# Mutating a nanobody against a DinB family protein

The target is a DinB family protein from a Chloroflexota bacterium.

Target sequence: MLLRWSRSRQHPWPALRRGSARLSSDISPTRRRPGPTAATEKDGDGVKTDGQNLIRFYDGWRLSNDRLAEMIGSLTREQLALKPAANLWPIWATTAHLAGMRVYWLCTILKEPGAEGTPFGDPAGEGWEDDLAHPRDSKELTSVLASTWQIVQECLERWTPEMLQEEFRREWDGNIQIHTRQSVLMRMITHDGYHCGEISQTLGIHGLKELDIWTGRARLSVASSLGSKA

Starting nanobody, numbered sequentially rather than by an antibody scheme: EVQLVESGGGLVQAGGSLRLSCAASGFTVSSFRMDWYRQAPGKQRVVVASIGTRGYTRYSNSVKGRFTISRDNAKNTVYLQMNSLKPEDTAVYYCAARKKDYDGYNGYPYWGQGTQVTVSS

Every structure and outcome here is a computed prediction, with nothing measured at the bench.

## Step 1: Lys100Gln

The Lys100Gln variant shows reduced predicted binding to the target. In the starting design, Lys100 of CDR3 forms salt bridges with target Glu129 and Asp130. Glutamine keeps a long polar side chain but drops the positive charge, which this acidic patch probably needs. The variant has no reliable pose, and the starting sequence remains the working design.

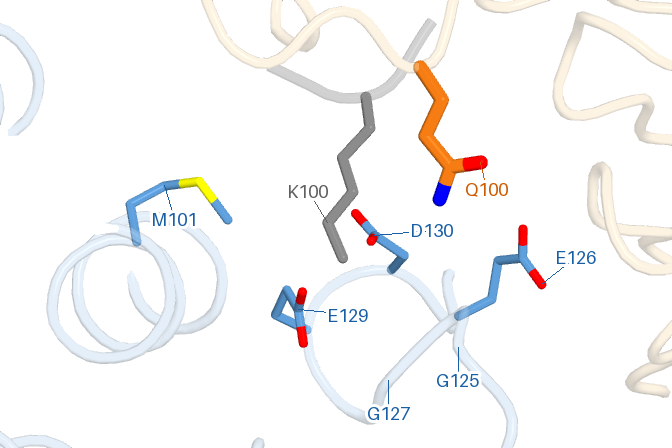
Lys100Gln overlaid on the earlier pose, with the old side chain gray, the new one orange, and target residues including Glu129 and Asp130 blue. The close-ups each come from a single predicted structure, whose polar contacts are dashed; the text follows the consensus of the predictions, so the two can differ.

## Step 2: Tyr102Trp

With Tyr102Trp, the nanobody is predicted to bind more weakly than the working design. Tyr102 of CDR3 nestles against target Met101, Tyr104 and Trp172, and its backbone hydrogen-bonds to target Trp105. The larger indole may fit this hydrophobic cluster poorly, although the variant's placement is too uncertain to tell. Tyr102 stays.

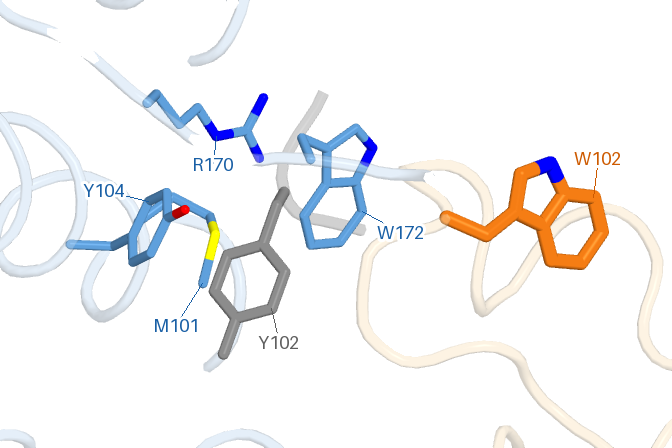
Tyr102Trp superimposed on the earlier pose, beside target Met101, Tyr104 and Trp172.

## Step 3: Arg98Gln

Arg98Gln is modelled as affinity-lowering. Arg98 of CDR3 hydrogen-bonds to the backbone of target Asp130 and lies against target Leu132. Glutamine can also donate hydrogen bonds, but may be too short to do both jobs. No dependable pose emerges, and arginine is retained.

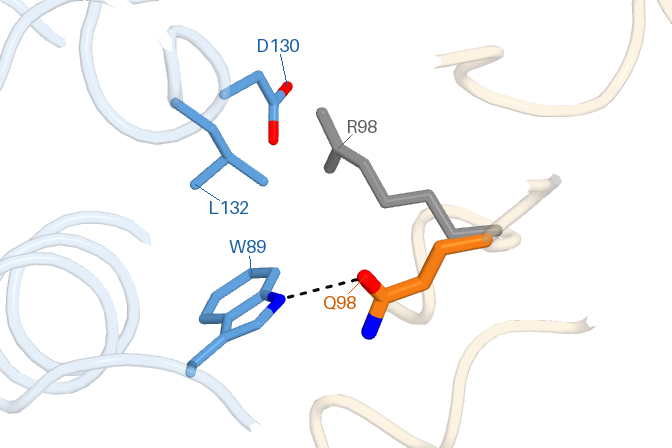
Arg98Gln with target Trp89, Asp130 and Leu132.

## Step 4: Gly52Tyr and Lys100Pro

With Gly52Tyr and Lys100Pro, the binder ranks far below the working design in predicted binding. Gly52 of CDR2 grazes target Glu126, where a tyrosine ring may lack room. Proline at 100 removes the charge that pairs with target Glu129 and Asp130. The complex cannot be placed reliably, and this step alone cannot divide the blame. Neither mutation is kept.

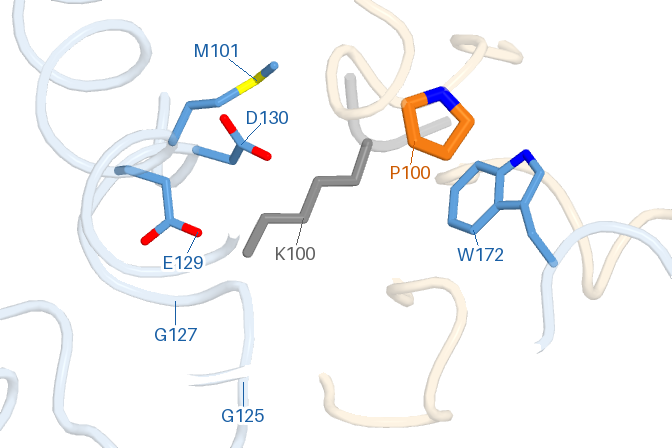
Lys100Pro in the double mutant, with target Met101, Glu129, Asp130 and Trp172.

## Step 5: Lys100Pro

Given Lys100Pro alone, the variant is expected to fall short of the working design in binding the target. Its pose is again uncertain. Like glutamine, proline cannot form the salt bridges to target Glu129 and Asp130, which points to lost charge as the shared cause. The drop is smaller than in step 4, suggesting that Gly52Tyr adds harm there. Lys100 stays.

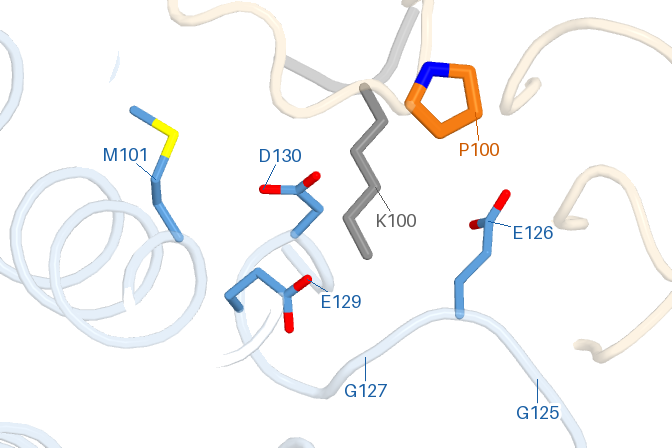
Lys100Pro with target Glu126, Glu129 and Asp130.

## Step 6: Asn106Tyr and Tyr108Lys

The variant carrying Asn106Tyr and Tyr108Lys shows greatly reduced predicted binding. Within CDR3, Asn106 has no consistent target partner, while Tyr108 rests on target Leu88 and Trp89. Lysine is plausibly a poor substitute for a ring on that nonpolar surface, but with paired mutations and no trustworthy pose, the cause stays open. Both are discarded.

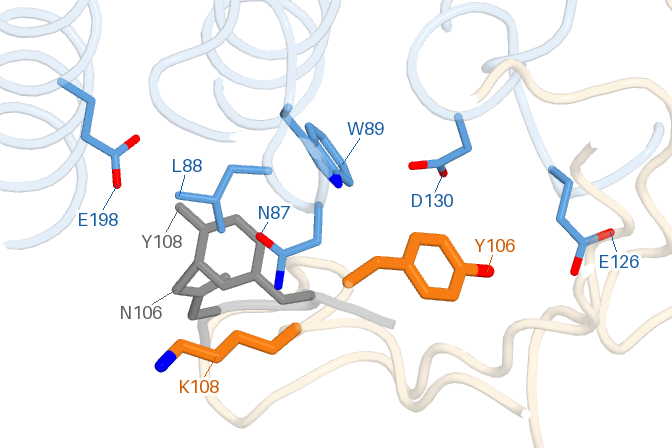
Asn106Tyr and Tyr108Lys overlaid on the earlier pose, with target Asn87, Leu88 and Trp89.

## Step 7: Gly104His

The Gly104His nanobody is predicted to bind more strongly than the working design. Gly104 of CDR3 only brushes target His191, whereas His104 hydrogen-bonds through its backbone to target His97. Neighbouring binder Tyr105 gains packing against target His195, while binder Arg33 loses its hydrogen bond to the backbone of target Asp130.

Because the gains involve the backbone and a neighbour, the benefit may come from how the loop settles among the target's histidines. Gly104His joins the working design.

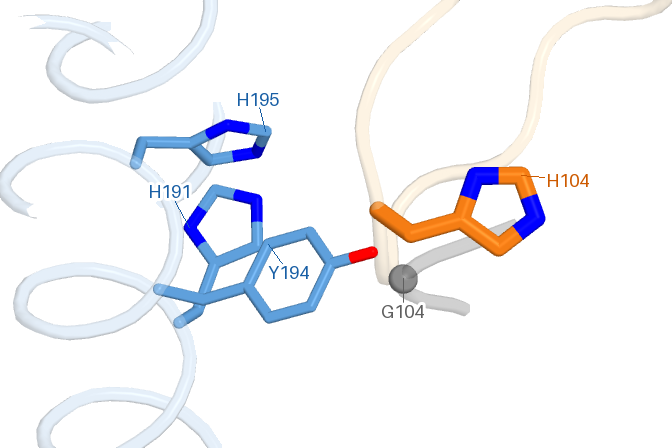
Gly104His with target His191, Tyr194 and His195.

## Step 8: Tyr108Lys

Tyr108Lys is computed to be strongly affinity-lowering. In the working design, Tyr108 now makes only glancing contact with target Asn87, so its contacts do not explain so large a loss. The ring may help support the shape of CDR3, but the variant offers no reliable pose to check. This mutation could by itself account for step 6, although the background differs. Tyr108 is retained.

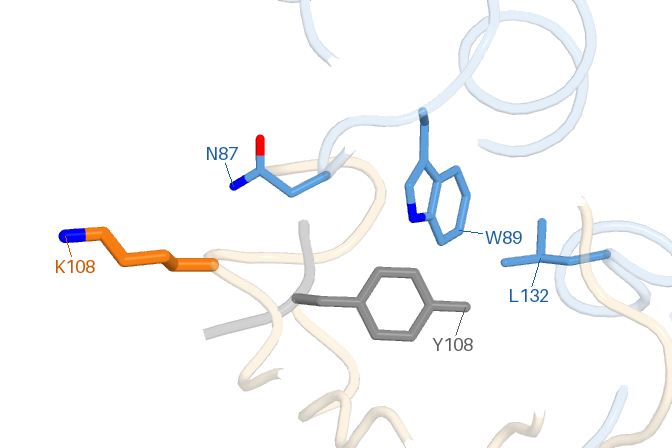
Tyr108Lys superimposed on the earlier pose, with target Asn87, Trp89 and Leu132.

## Step 9: Gly52Tyr and Gly107Leu

With Gly52Tyr and Gly107Leu, the binder is predicted to rank far below the working design. Gly52 lightly touches target Glu126, and Gly107 of CDR3 skims target Trp89. Replacing either glycine adds bulk and restricts the backbone, and no convincing pose results. Gly52Tyr is suspect after step 4, but is not isolated here. The pair is dropped.

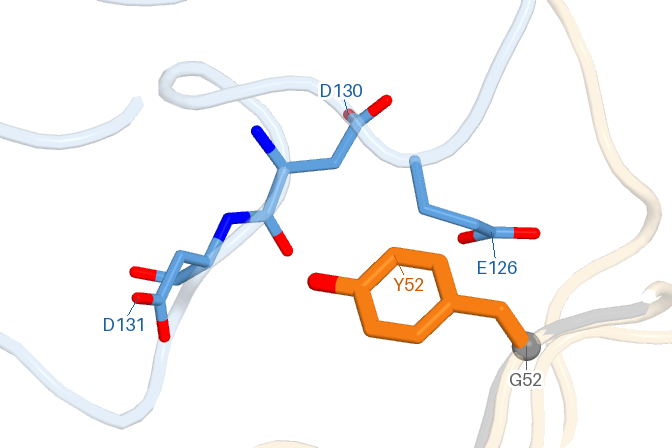
Gly52Tyr overlaid on the earlier pose, with target Glu126, Asp130 and Asp131.

## Step 10: Asp101Arg

Given Asp101Arg, the variant is expected to fall far short of the working design in binding. Asp101 of CDR3 scarcely meets target His97, too little contact to explain the result, and the variant's pose is unresolved. A longer, oppositely charged side chain might disturb the loop between binder Lys100 and Tyr102, both already sensitive to mutation. Asp101 stays.

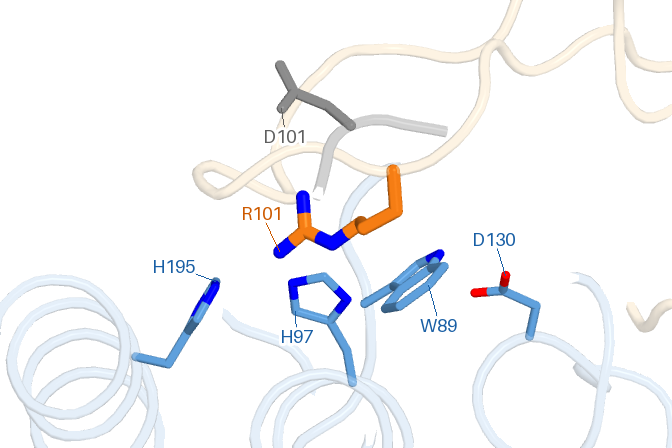
Asp101Arg with target Trp89, His97, Asp130 and His195.

## Step 11: Pro109Glu

The Pro109Glu variant shows sharply reduced predicted binding. Pro109 of CDR3 has no persistent target contact in the working design, and the variant cannot be positioned with confidence, so contacts give no explanation. Proline restricts the backbone and may hold the loop in a useful shape that glutamate cannot maintain. The mutation is set aside.

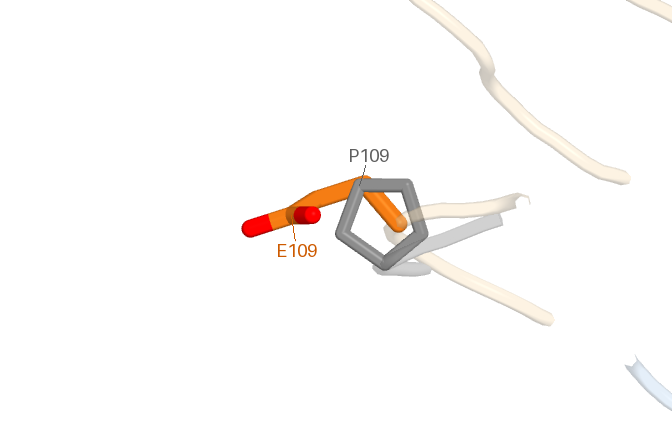
Pro109Glu superimposed on the earlier pose, with no target residue near enough to draw.

## Step 12: Tyr56Asp and Tyr105Pro

Carrying Tyr56Asp and Tyr105Pro, the nanobody is predicted to bind more strongly than the working design. In CDR3, Tyr105 lies against target Trp89, Thr94, His195 and Glu198. Pro105 instead fits against target Trp89, His97 and His195, and its backbone hydrogen-bonds to Trp89. In CDR2, Tyr56 leans on target Glu126, whereas Asp56 puts a like charge near it. The pose shifts, and binder Arg58 loses its hydrogen bond to that glutamate's backbone.

A compact, rigid proline among aromatic rings looks more helpful than an acid beside an acid, but neither mutation is tested alone. Both enter the working design.

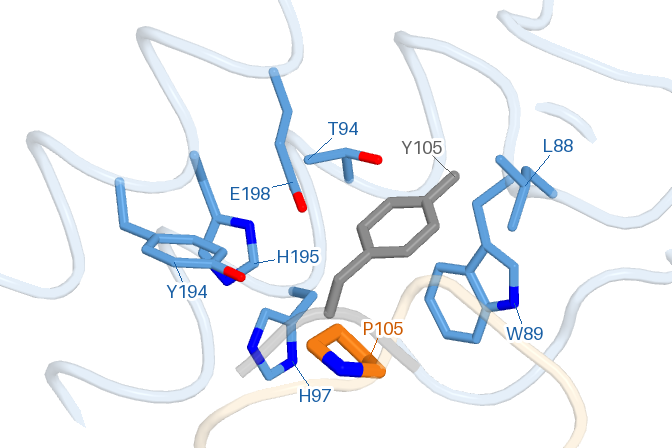
Tyr105Pro with target Trp89, Thr94, His97, His195 and Glu198.

## Step 13: Gly107Leu

Gly107Leu is modelled as affinity-enhancing. Gly107 makes faint contact with target Asn87, Leu88 and Trp89, and Leu107 has no stable target partner, so direct contacts do not explain the gain. Leucine may favor a useful CDR3 conformation. The result casts further suspicion on Gly52Tyr in step 9, though the surrounding sequence has since changed. Gly107Leu is carried forward.

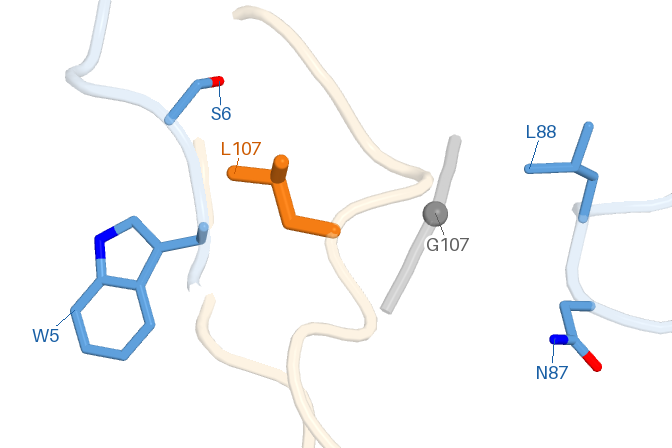
Gly107Leu with target Trp5, Ser6, Asn87 and Leu88.

## Step 14: Arg54Tyr

With Arg54Tyr, the binder ranks below the working design in predicted binding. Either side chain at this CDR2 position sits against target Ala124, but the pose shifts. Binder His104 loses its hydrogen bond and packing with target Tyr194, and binder Pro105 loses its backbone hydrogen bond to target Trp89. The cost of a CDR2 mutation thus seems to fall on CDR3. Arg54 stays.

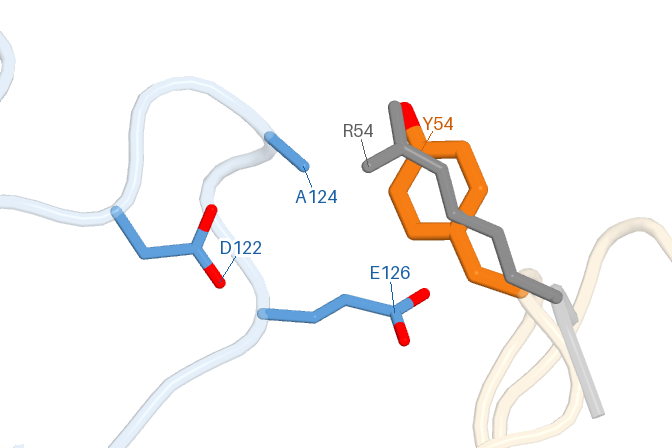
Arg54Tyr with target Asp122, Ala124 and Glu126.

## Step 15: Tyr102Trp and Tyr110Glu

Given Tyr102Trp and Tyr110Glu, the variant is expected to bind far less well than the working design. Trp102 keeps tyrosine's contacts with target Met101, Tyr104 and Trp172, reaches target Gly125 and Glu129, and hydrogen-bonds through its backbone to target His97. Also in CDR3, Tyr110 grazes target Leu3, while Glu110 finds no lasting partner.

As the pose moves, binder Arg98 gains a salt bridge with target Asp130. However, binder Lys100 loses its packing and hydrogen bond with target Gly125, and framework Gln44 loses its hydrogen bond to the backbone of target Ala81. Tryptophan may crowd Lys100, consistent with step 2, but Tyr110Glu could also contribute. Neither is kept.

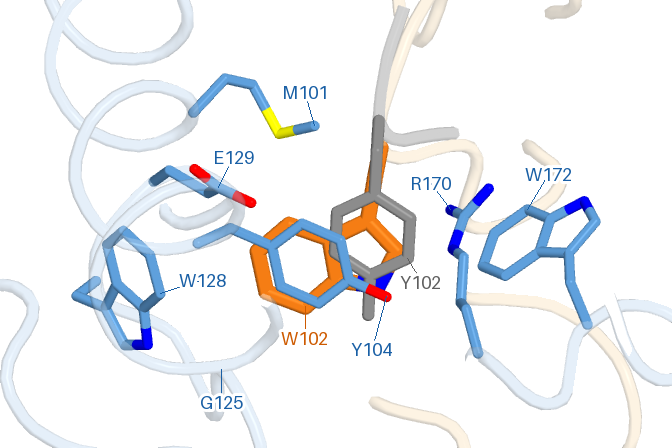
Tyr102Trp with target Met101, Tyr104, Gly125, Glu129 and Trp172.

## Step 16: Asp35Ile

The Asp35Ile variant shows greatly reduced predicted binding. Neither residue at this CDR1 position steadily touches the target, yet the pose changes. Binder Arg98 loses its hold on target Leu132 and the Asp130 backbone, and binder Gln44 its hydrogen bond to target Ala81. Binder Asp103 gains a salt bridge with target Arg170, and binder Pro105 meets target Tyr194, apparently without compensating. Asp35 may help position Arg98 from within the nanobody, and it is retained.

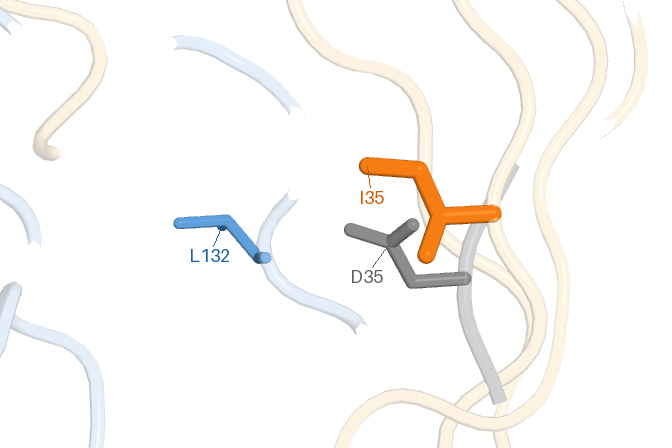
Asp35Ile with target Leu132.

## The resulting design

The best design comes from step 13 and carries Tyr56Asp, Gly104His, Tyr105Pro and Gly107Leu. It is predicted to bind far better than the start, with a confidently modelled interface.

Final sequence: EVQLVESGGGLVQAGGSLRLSCAASGFTVSSFRMDWYRQAPGKQRVVVASIGTRGDTRYSNSVKGRFTISRDNAKNTVYLQMNSLKPEDTAVYYCAARKKDYDHPNLYPYWGQGTQVTVSS

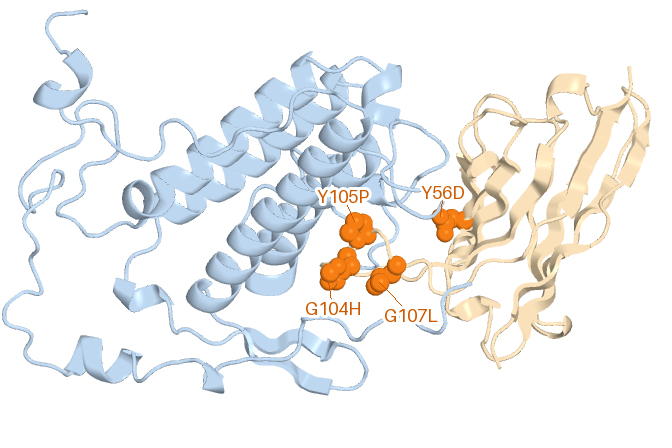
The final complex, with the target pale blue, the binder pale orange and the mutated side chains as orange spheres.

## What this target wants from a binder

The predictions favor positive side chains facing the target's acidic stretch: binder Lys100 at Glu129 and Asp130, Arg98 at the Asp130 backbone, and the untested Arg33 and Arg58 at Glu126 and Asp131, respectively. They prefer tyrosine to tryptophan at binder position 102, against target Met101, Tyr104 and Trp172.

Further along CDR3, they favor His104 beside target Tyr194, leucine at 107, and an aromatic Tyr108, which ends up against target Trp89 and Leu132. Compact Pro105 fits among target Trp89, His97 and His195, though its gain is seen only together with Asp56.

The predictions argue against removing the charge at binder positions 98 or 100, and against tyrosine at 54 and probably 52. They also favor keeping binder Asp35, Asp101 and Pro109: having little direct contact with the target does not make a position safe to mutate.